Student: The target is the DUF982 domain-containing protein from the Rhizobium/Agrobacterium group.

Target sequence: MMSDVTEANEALWSAPVRVRVGYGFPETIRGPREALEYLKWRWPVREGTYYIKALKECAACLQRRLPLEKVRETFVLASIEAKMLS

Starting nanobody sequence: DVQLVESGGGLVQPGGSLRLSCAASGRTSDIYLMGWFRQAPGKEREFIGAINWRDGKTYYAVSEKGRFTISRDNSKNTLYLQMNSLRPEDTAVYYCAALVEYWDSSGYVYRLYWGQGTLVTVSS

A model of the two together, with the target as the first chain:
């Protein structure tokens, strides 16, 4: 039985996004699954236009309803909005 | 390297309009996004909006929707911010930024460049 988010089947962006929470080390986010986990559990403020949009789009992308690179762009914008772009 | 120069700031009365420009020069072929930010006295820098430099799609922060329009002129590598119905609370230094991305022999490159800013004062 195939799991929905194994490393072998995981969709990755052509280029990662680097983000930083507070004073921690920068972290590299490689695709929508990692982005969604970061948005759910590590995001500094759980509000904002692009935060909400990124949550929805990452989830939709994992269900193959959106193109990978459009979702990456929304995540970059959410990172800018939250002042997390390293 | 990319250099960004903002212009068009100045003193304007409430209700007025102003158009800011940001000329990009240098290694502009790898620009992914360009955008506008502002910093009012005593406040943190605030995102206004951005444009994807390849396809022209625009993105706006909620607070400025409807009064501000971002556009570009590809032939001049210039980003614009049209500001209408200006209010005293729009007084700030306005900054242009460019996000550059590319791959090279050392890996993925990801750099954010800033202009020096242009002051907008809205006062009666």
């Amino acid at each position: 039985m195939m799991s929905d988010v194994t490393e072998a089947n995981e969709a990755l962006w052509s280029a990662p996004v680097r983000v930083r929470v507070g004073y921690g080390f920068p972290e590299t986010i490689r695709g929508p699954r990692e982005a969604l986990e970061y948005l759910k559990w590590r995001w500094p403020v759980r509000e904002g236009t692009y935060y909400i949009k990124a949550l929805k789009e990452c989830a939709a992308c994992l269900q193959r309803r959106l193109p990978l690179e459009k979702v990456r762009e929304t995540f970059v914008l959410a990172s800018i909005e939250a002042k997390m772009l390293s | 390297d990319v250099q960004l120069v903002e212009s068009g700031g100045g003193l304007v009365q409430p209700g007025g309009s102003l158009r800011l420009s940001c000329a990009a020069s240098g290694r502009t072929s790898d620009i992914y996004l360009m955008g506008w930010f502002r910093q009012a006295p005593g406040k943190e820098r605030e995102f206004i909006g951005a444009i994807n430099w390849r396809d022209g799609k625009t993105y706006y922060a909620v607070s400025e929707k409807g009064r501000f329009t971002i556009s570009r002129d590809n032939s001049k590598n210039t980003l614009y911010l049209q500001m209408n119905s200006l209010r005293p609370e729009d007084t700030a230094v306005y900054y242009c930024a460019a996000l550059v991305e590319y791959w090279d022999s050392s890996g993925y490159v990801y750099r954010l460049y800033w202009g020096q800013g242009t002051l907008v004062t809205v006062s009666s």

Tutor: Every structure and binding outcome here comes from computation, with no experimental measurement behind it.

Student: Numbering sequentially along each chain, how does the nanobody fare with Y59->M in CDR2 and Y110->W in CDR3?

Tutor: It ranks far lower. In the parent, binder Y59 rests against the target's helical residues Y50, E73 and L77 and hydrogen-bonds to E73, while binder Y110 touches target L85. The variant cannot be placed reliably, so its contacts are unknown, and the pair doesn't separate the two effects.

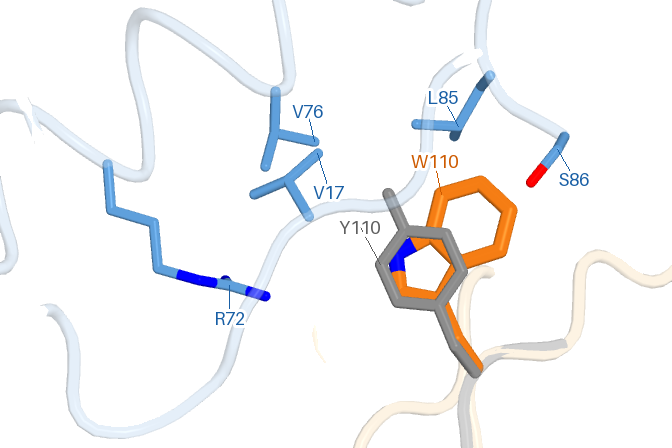
Y110->W is overlaid on the parent's pose near target V17, R72, V76 and L85, with the old side chain gray, the new one orange and target residues blue. These views use one predicted model apiece and draw its polar contacts as dashes; the text counts only contacts that most of the models share.

Student: What about N52->R in CDR2 with E101->Y in CDR3?

Tutor: Computed binding goes down. Binder N52 normally hydrogen-bonds to target E73, and binder E101 forms a salt bridge with target R72. The new geometry is uncertain, but tyrosine lacks the bridging charge and arginine is much longer than asparagine, so either could contribute.

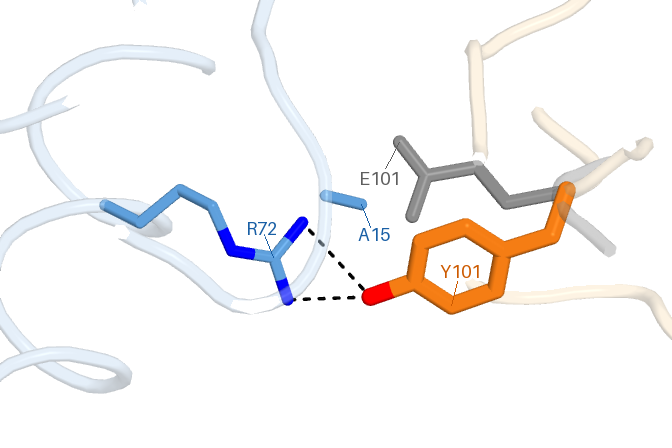
E101->Y is shown with target A15 and R72.

Student: And E101->A alone?

Tutor: That variant is predicted to bind more weakly. No dependable arrangement emerges, but alanine's methyl group cannot form a salt bridge with target R72, which suggests that the charge pair is useful.

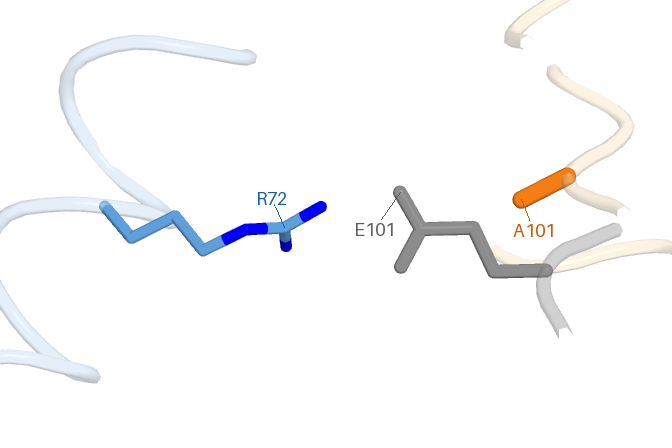
E101->A appears beside target R72.

Student: What does Y108->D do in CDR3?

Tutor: It is predicted to be damaging. The parent's ring lies against A15 and P16 in a target loop. Where aspartate would sit is unclear, though a small, charged group is probably a poor cover for those nonpolar residues.

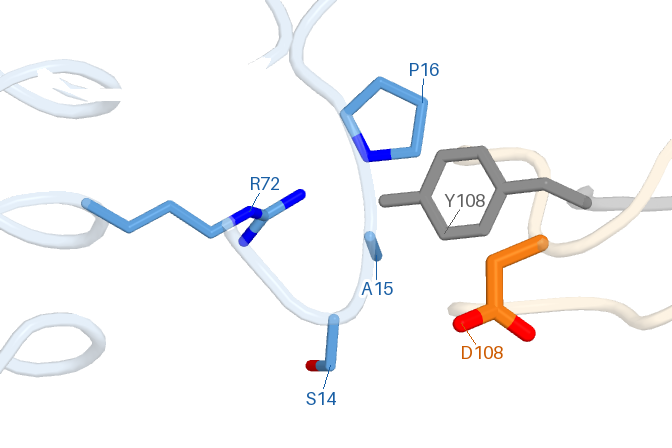
Y108->D is overlaid on the parent's pose near target S14, A15, P16 and R72.

Student: How about Y32->N in CDR1 together with W103->Q in CDR3?

Tutor: The variant is far inferior by the score. Binder Y32 both leans on target E73 and hydrogen-bonds to it, whereas W103 has no consistent partner in the parent. Asparagine may fall short of E73, but the variant's placement is unresolved, and losing tryptophan could also disturb CDR3.

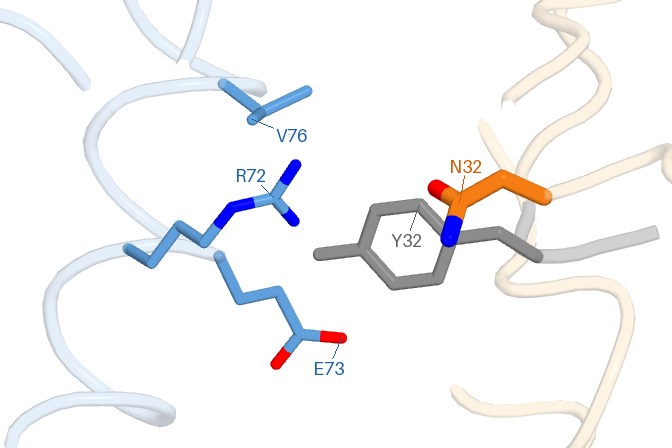
Y32->N is shown with target R72, E73 and V76.

Student: What happens with N52->K?

Tutor: It ranks lower than the parent. Lysine might seem a natural partner for target E73, to which asparagine hydrogen-bonds, yet no trustworthy model shows such a pairing. Length and geometry may matter more here than opposite charge.

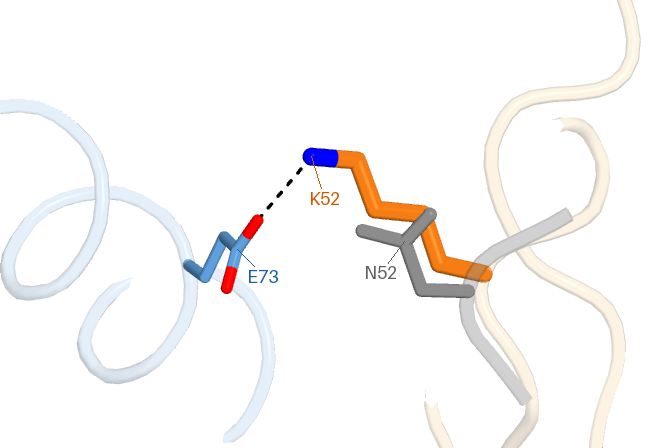
N52->K appears beside target E73.

Student: And N52->S?

Tutor: Computed binding drops here too, and the new contacts are uncertain. Serine can hydrogen-bond, but may be too short to reach target E73. With both longer and shorter replacements losing ground, asparagine seems to have a suitable reach.

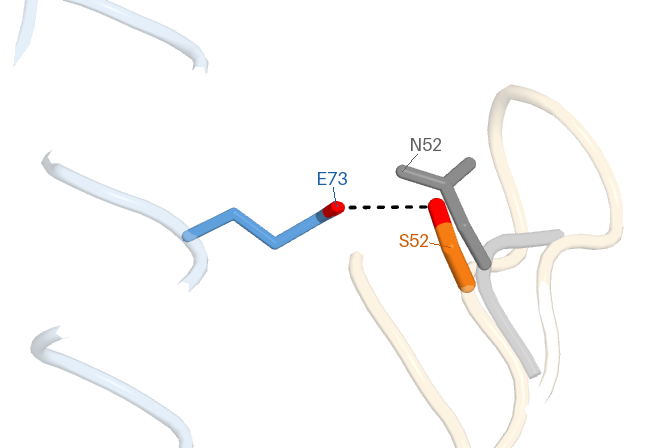
N52->S is drawn with target E73.

Student: How does Y59->I compare with the parent?

Tutor: It is predicted to bind much more weakly. Isoleucine is hydrophobic, but has neither a flat ring to spread over target Y50 and L77 nor a hydroxyl for E73. That explanation is an inference from the parent, since the variant has no reliable placement.

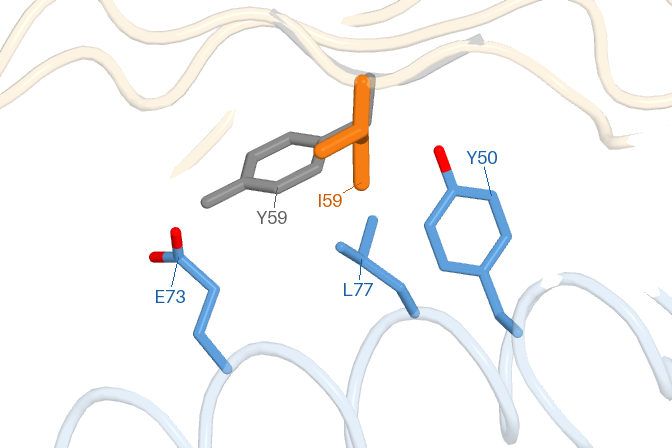
Y59->I is overlaid on the parent's pose among target Y50, E73 and L77.

Student: Suppose Y59->L comes with L99->D in CDR3?

Tutor: Computed binding falls steeply. Besides removing the tyrosine, this puts a charge where binder L99 meets target L85, and burying a carboxylate against leucine is generally costly. The resulting structure is uncertain, and the share due to L99->D is unknown.

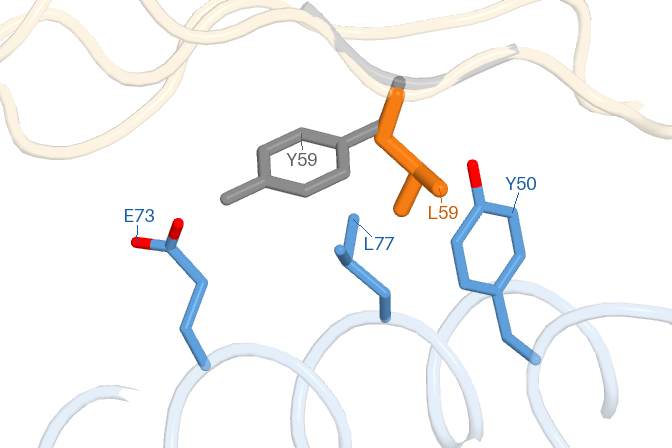
Y59->L is set on the parent's pose with target Y50, E73 and L77.

Student: What about Y59->E?

Tutor: That mutation is predicted to be severely damaging. Glutamate gives up the aromatic surface and could bring a negative charge near target E73, the tyrosine's hydrogen-bond partner. Repulsion is plausible, though there is no dependable structure to confirm it.

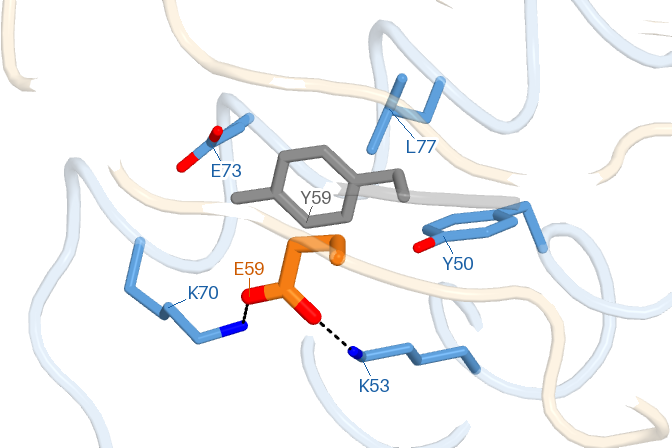
Y59->E is shown with target Y50, K53, K70, E73 and L77.

Student: And the opposite charge, Y59->R?

Tutor: It also ranks far lower, with its contacts unresolved. Repulsion from target E73 therefore cannot be the general explanation. What these replacements share is the loss of tyrosine's ring and hydroxyl, which is the likelier cause.

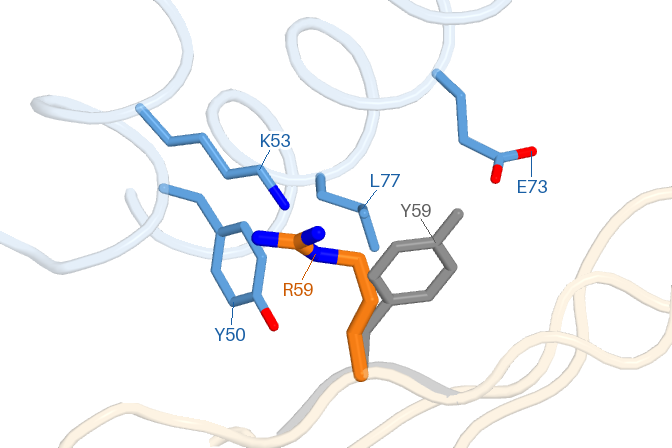
Y59->R is overlaid on the parent's pose near target Y50, K53, E73 and L77.

Student: What if Y59->I is paired with W103->N?

Tutor: The pair is far inferior by the score, as Y59->I is alone. Losing the tyrosine's contacts with the target's helical surface could account for that. Binder W103 has no regular contact to lose, and the uncertain model says little about its replacement.

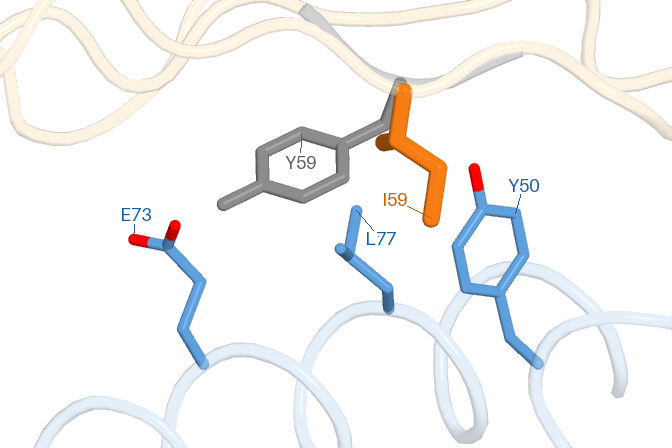
Y59->I from the paired variant is set on the parent's pose with target Y50, E73 and L77.

Student: And Y59->V with W103->Y?

Tutor: This variant ranks lower, though less drastically than the others that replace Y59. Valine likewise cannot hydrogen-bond to target E73 through its side chain. With no reliable placement and neither mutation isolated, the contacts don't explain the milder loss.

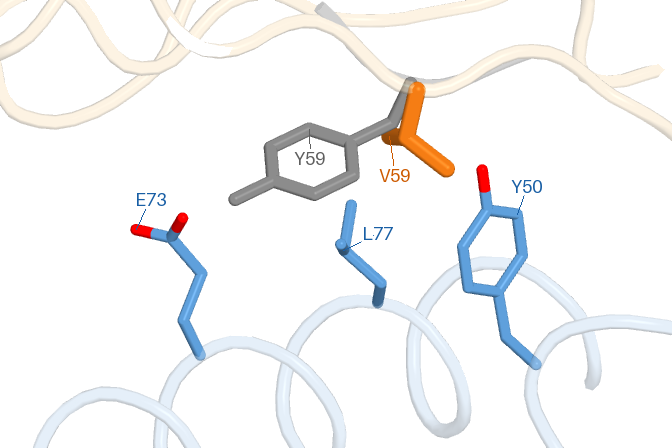
Y59->V is overlaid on the parent's pose beside target Y50, E73 and L77.

Student: What does L33->Y do in CDR1?

Tutor: Computed binding goes down sharply. Binder L33 only grazes target V76 and I80, which might suggest room for something larger. The tyrosine's position is unclear, but it may crowd that helix or neighboring binder residues. Light contact need not mean free space.

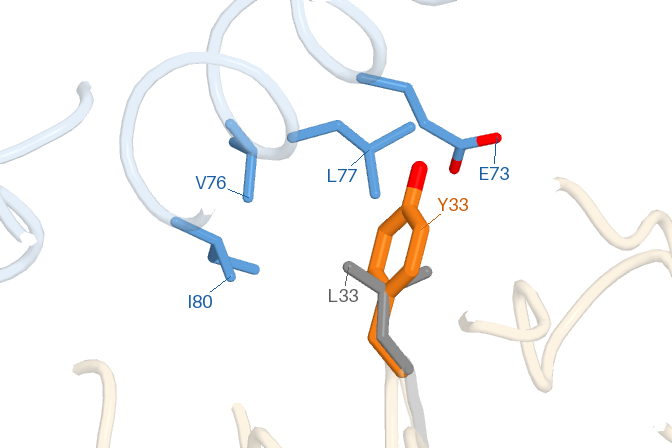
L33->Y is set on the parent's pose near target E73, V76, L77 and I80.

Student: How about Y108->F?

Tutor: It is predicted to bind more tightly, and becomes the parent. Phenylalanine keeps the ring against target A15 and P16, and elsewhere binder Y32 gains contact with target V76. Taken with the aspartate result, this suggests that the patch favors a nonpolar ring and has no use for the hydroxyl.

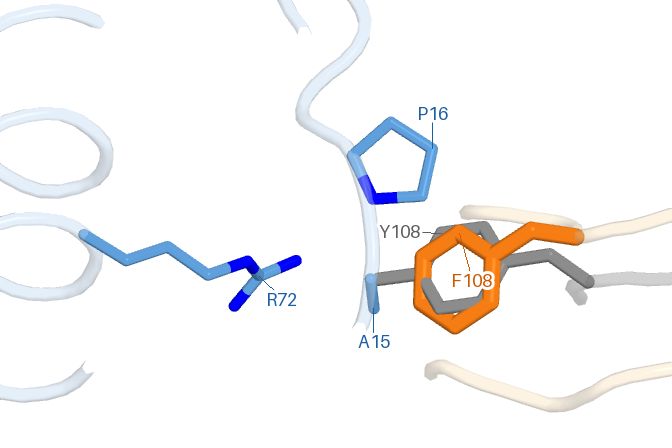
Y108->F is shown with target A15, P16 and R72.

Student: On that parent, what does V100->L do in CDR3?

Tutor: It is predicted to be tolerated, ranking about the same. Neither valine nor leucine makes lasting contact with the target, which may be why the extra carbon matters little. The parent keeps V100.

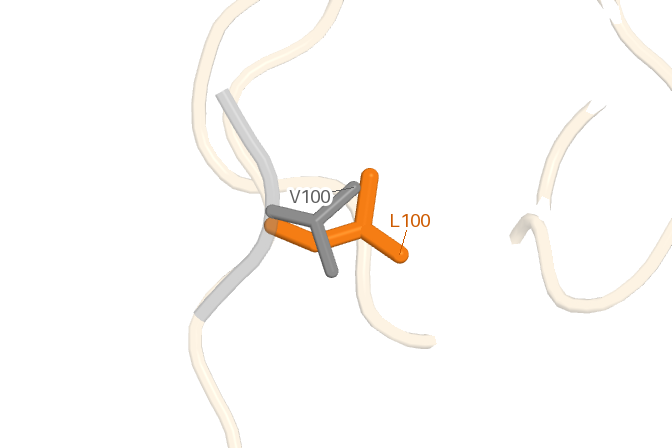
V100->L is shown with no target residue near enough to draw.

Student: What about E101->D?

Tutor: The variant is superior by the score and is carried forward. Aspartate retains the salt bridge to target R72 with a shorter side chain. Binder W103 also gains a hydrogen bond to the backbone of target S14, and binder L112 meets target L85. The shorter link may let CDR3 settle closer while keeping the charge that alanine and tyrosine lack.

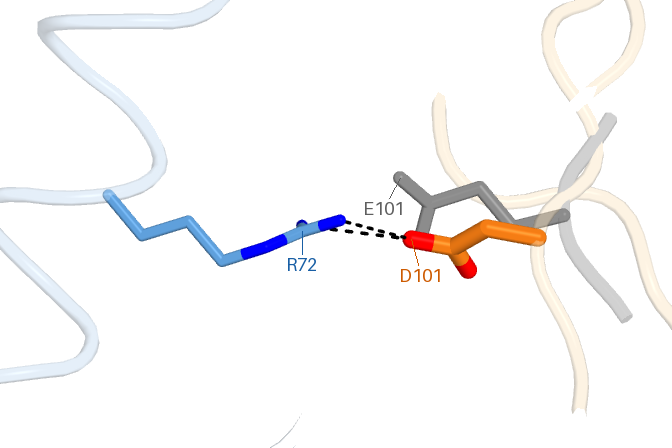
E101->D appears beside target R72.

Student: How do D55->S in CDR2 and Y110->Q in CDR3 fare together?

Tutor: Computed binding goes up, and both enter the parent. Before the change, binder Y110 lies against target V17, R18 and L85. Glutamine stays against R18 and hydrogen-bonds to its backbone, although binder L112 loses its contact with target L85. An amide suits exposed backbone on a strand, so that bond may help. Binder position 55 has no consistent target contact either way, but neither mutation can be credited alone.

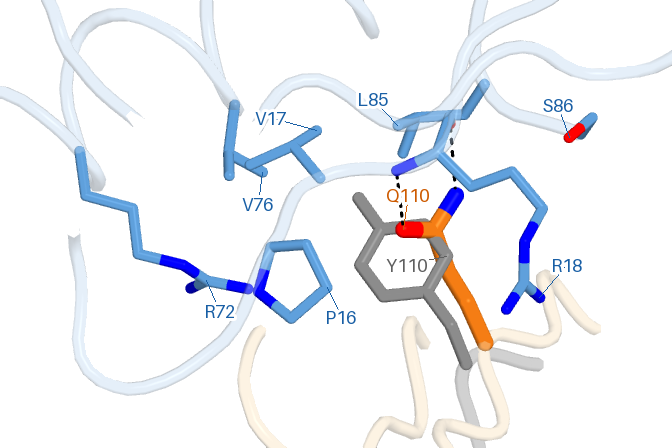
Y110->Q is shown with target residues including P16, V17, R18 and L85.

Student: And V100->L in this background?

Tutor: The ranking is essentially unchanged. Again neither side chain engages the target consistently, and valine stays.

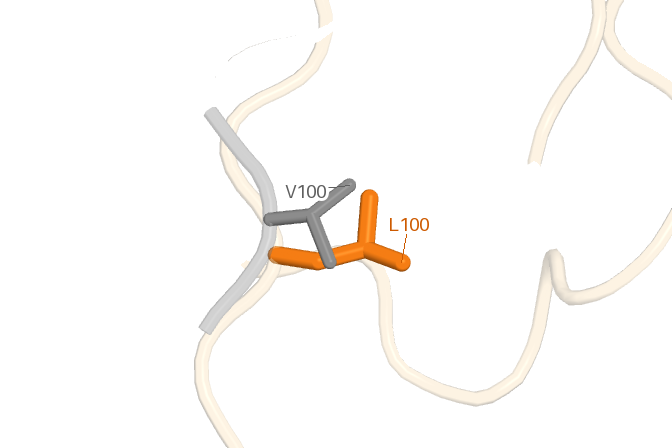
V100->L is drawn without target residues, as none lies close enough.

Student: Which design is best overall?

Tutor: The one carrying D55->S, E101->D, Y108->F and Y110->Q. It ranks far higher than the start, and its interface is predicted with confidence.

Its sequence is: DVQLVESGGGLVQPGGSLRLSCAASGRTSDIYLMGWFRQAPGKEREFIGAINWRSGKTYYAVSEKGRFTISRDNSKNTLYLQMNSLRPEDTAVYYCAALVDYWDSSGFVQRLYWGQGTLVTVSS

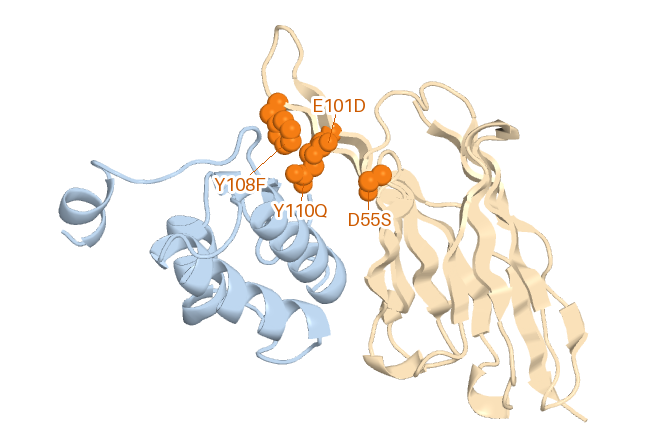
The whole final complex shows the target in pale blue and the binder in pale orange, with side chains that differ from the start as orange spheres.

Student: So what does this target want from a binder?

Tutor: On its helical surface, the predictions favor hydrogen bonds to target E73 from binder Y32, N52 and Y59. The clearest preference is for tyrosine at 59, whose ring also covers target Y50 and L77. The modelled framework helps too, with binder F37 and F47 against target I80 and binder E44 bridging to target K83, though no variant tests these.

In CDR3, they favor a short acid at 101 for target R72 and a nonpolar ring at 108 for target A15 and P16. The best design also has leucine at 99 against target L85, tryptophan at 103 against target P16, and glutamine at 110 bonding to the backbone of target R18, although those positions are only changed in pairs.

The predictions argue against replacing binder Y59, lengthening or shortening N52, putting a bulky ring at 33, removing the negative charge at 101 or introducing one at 108.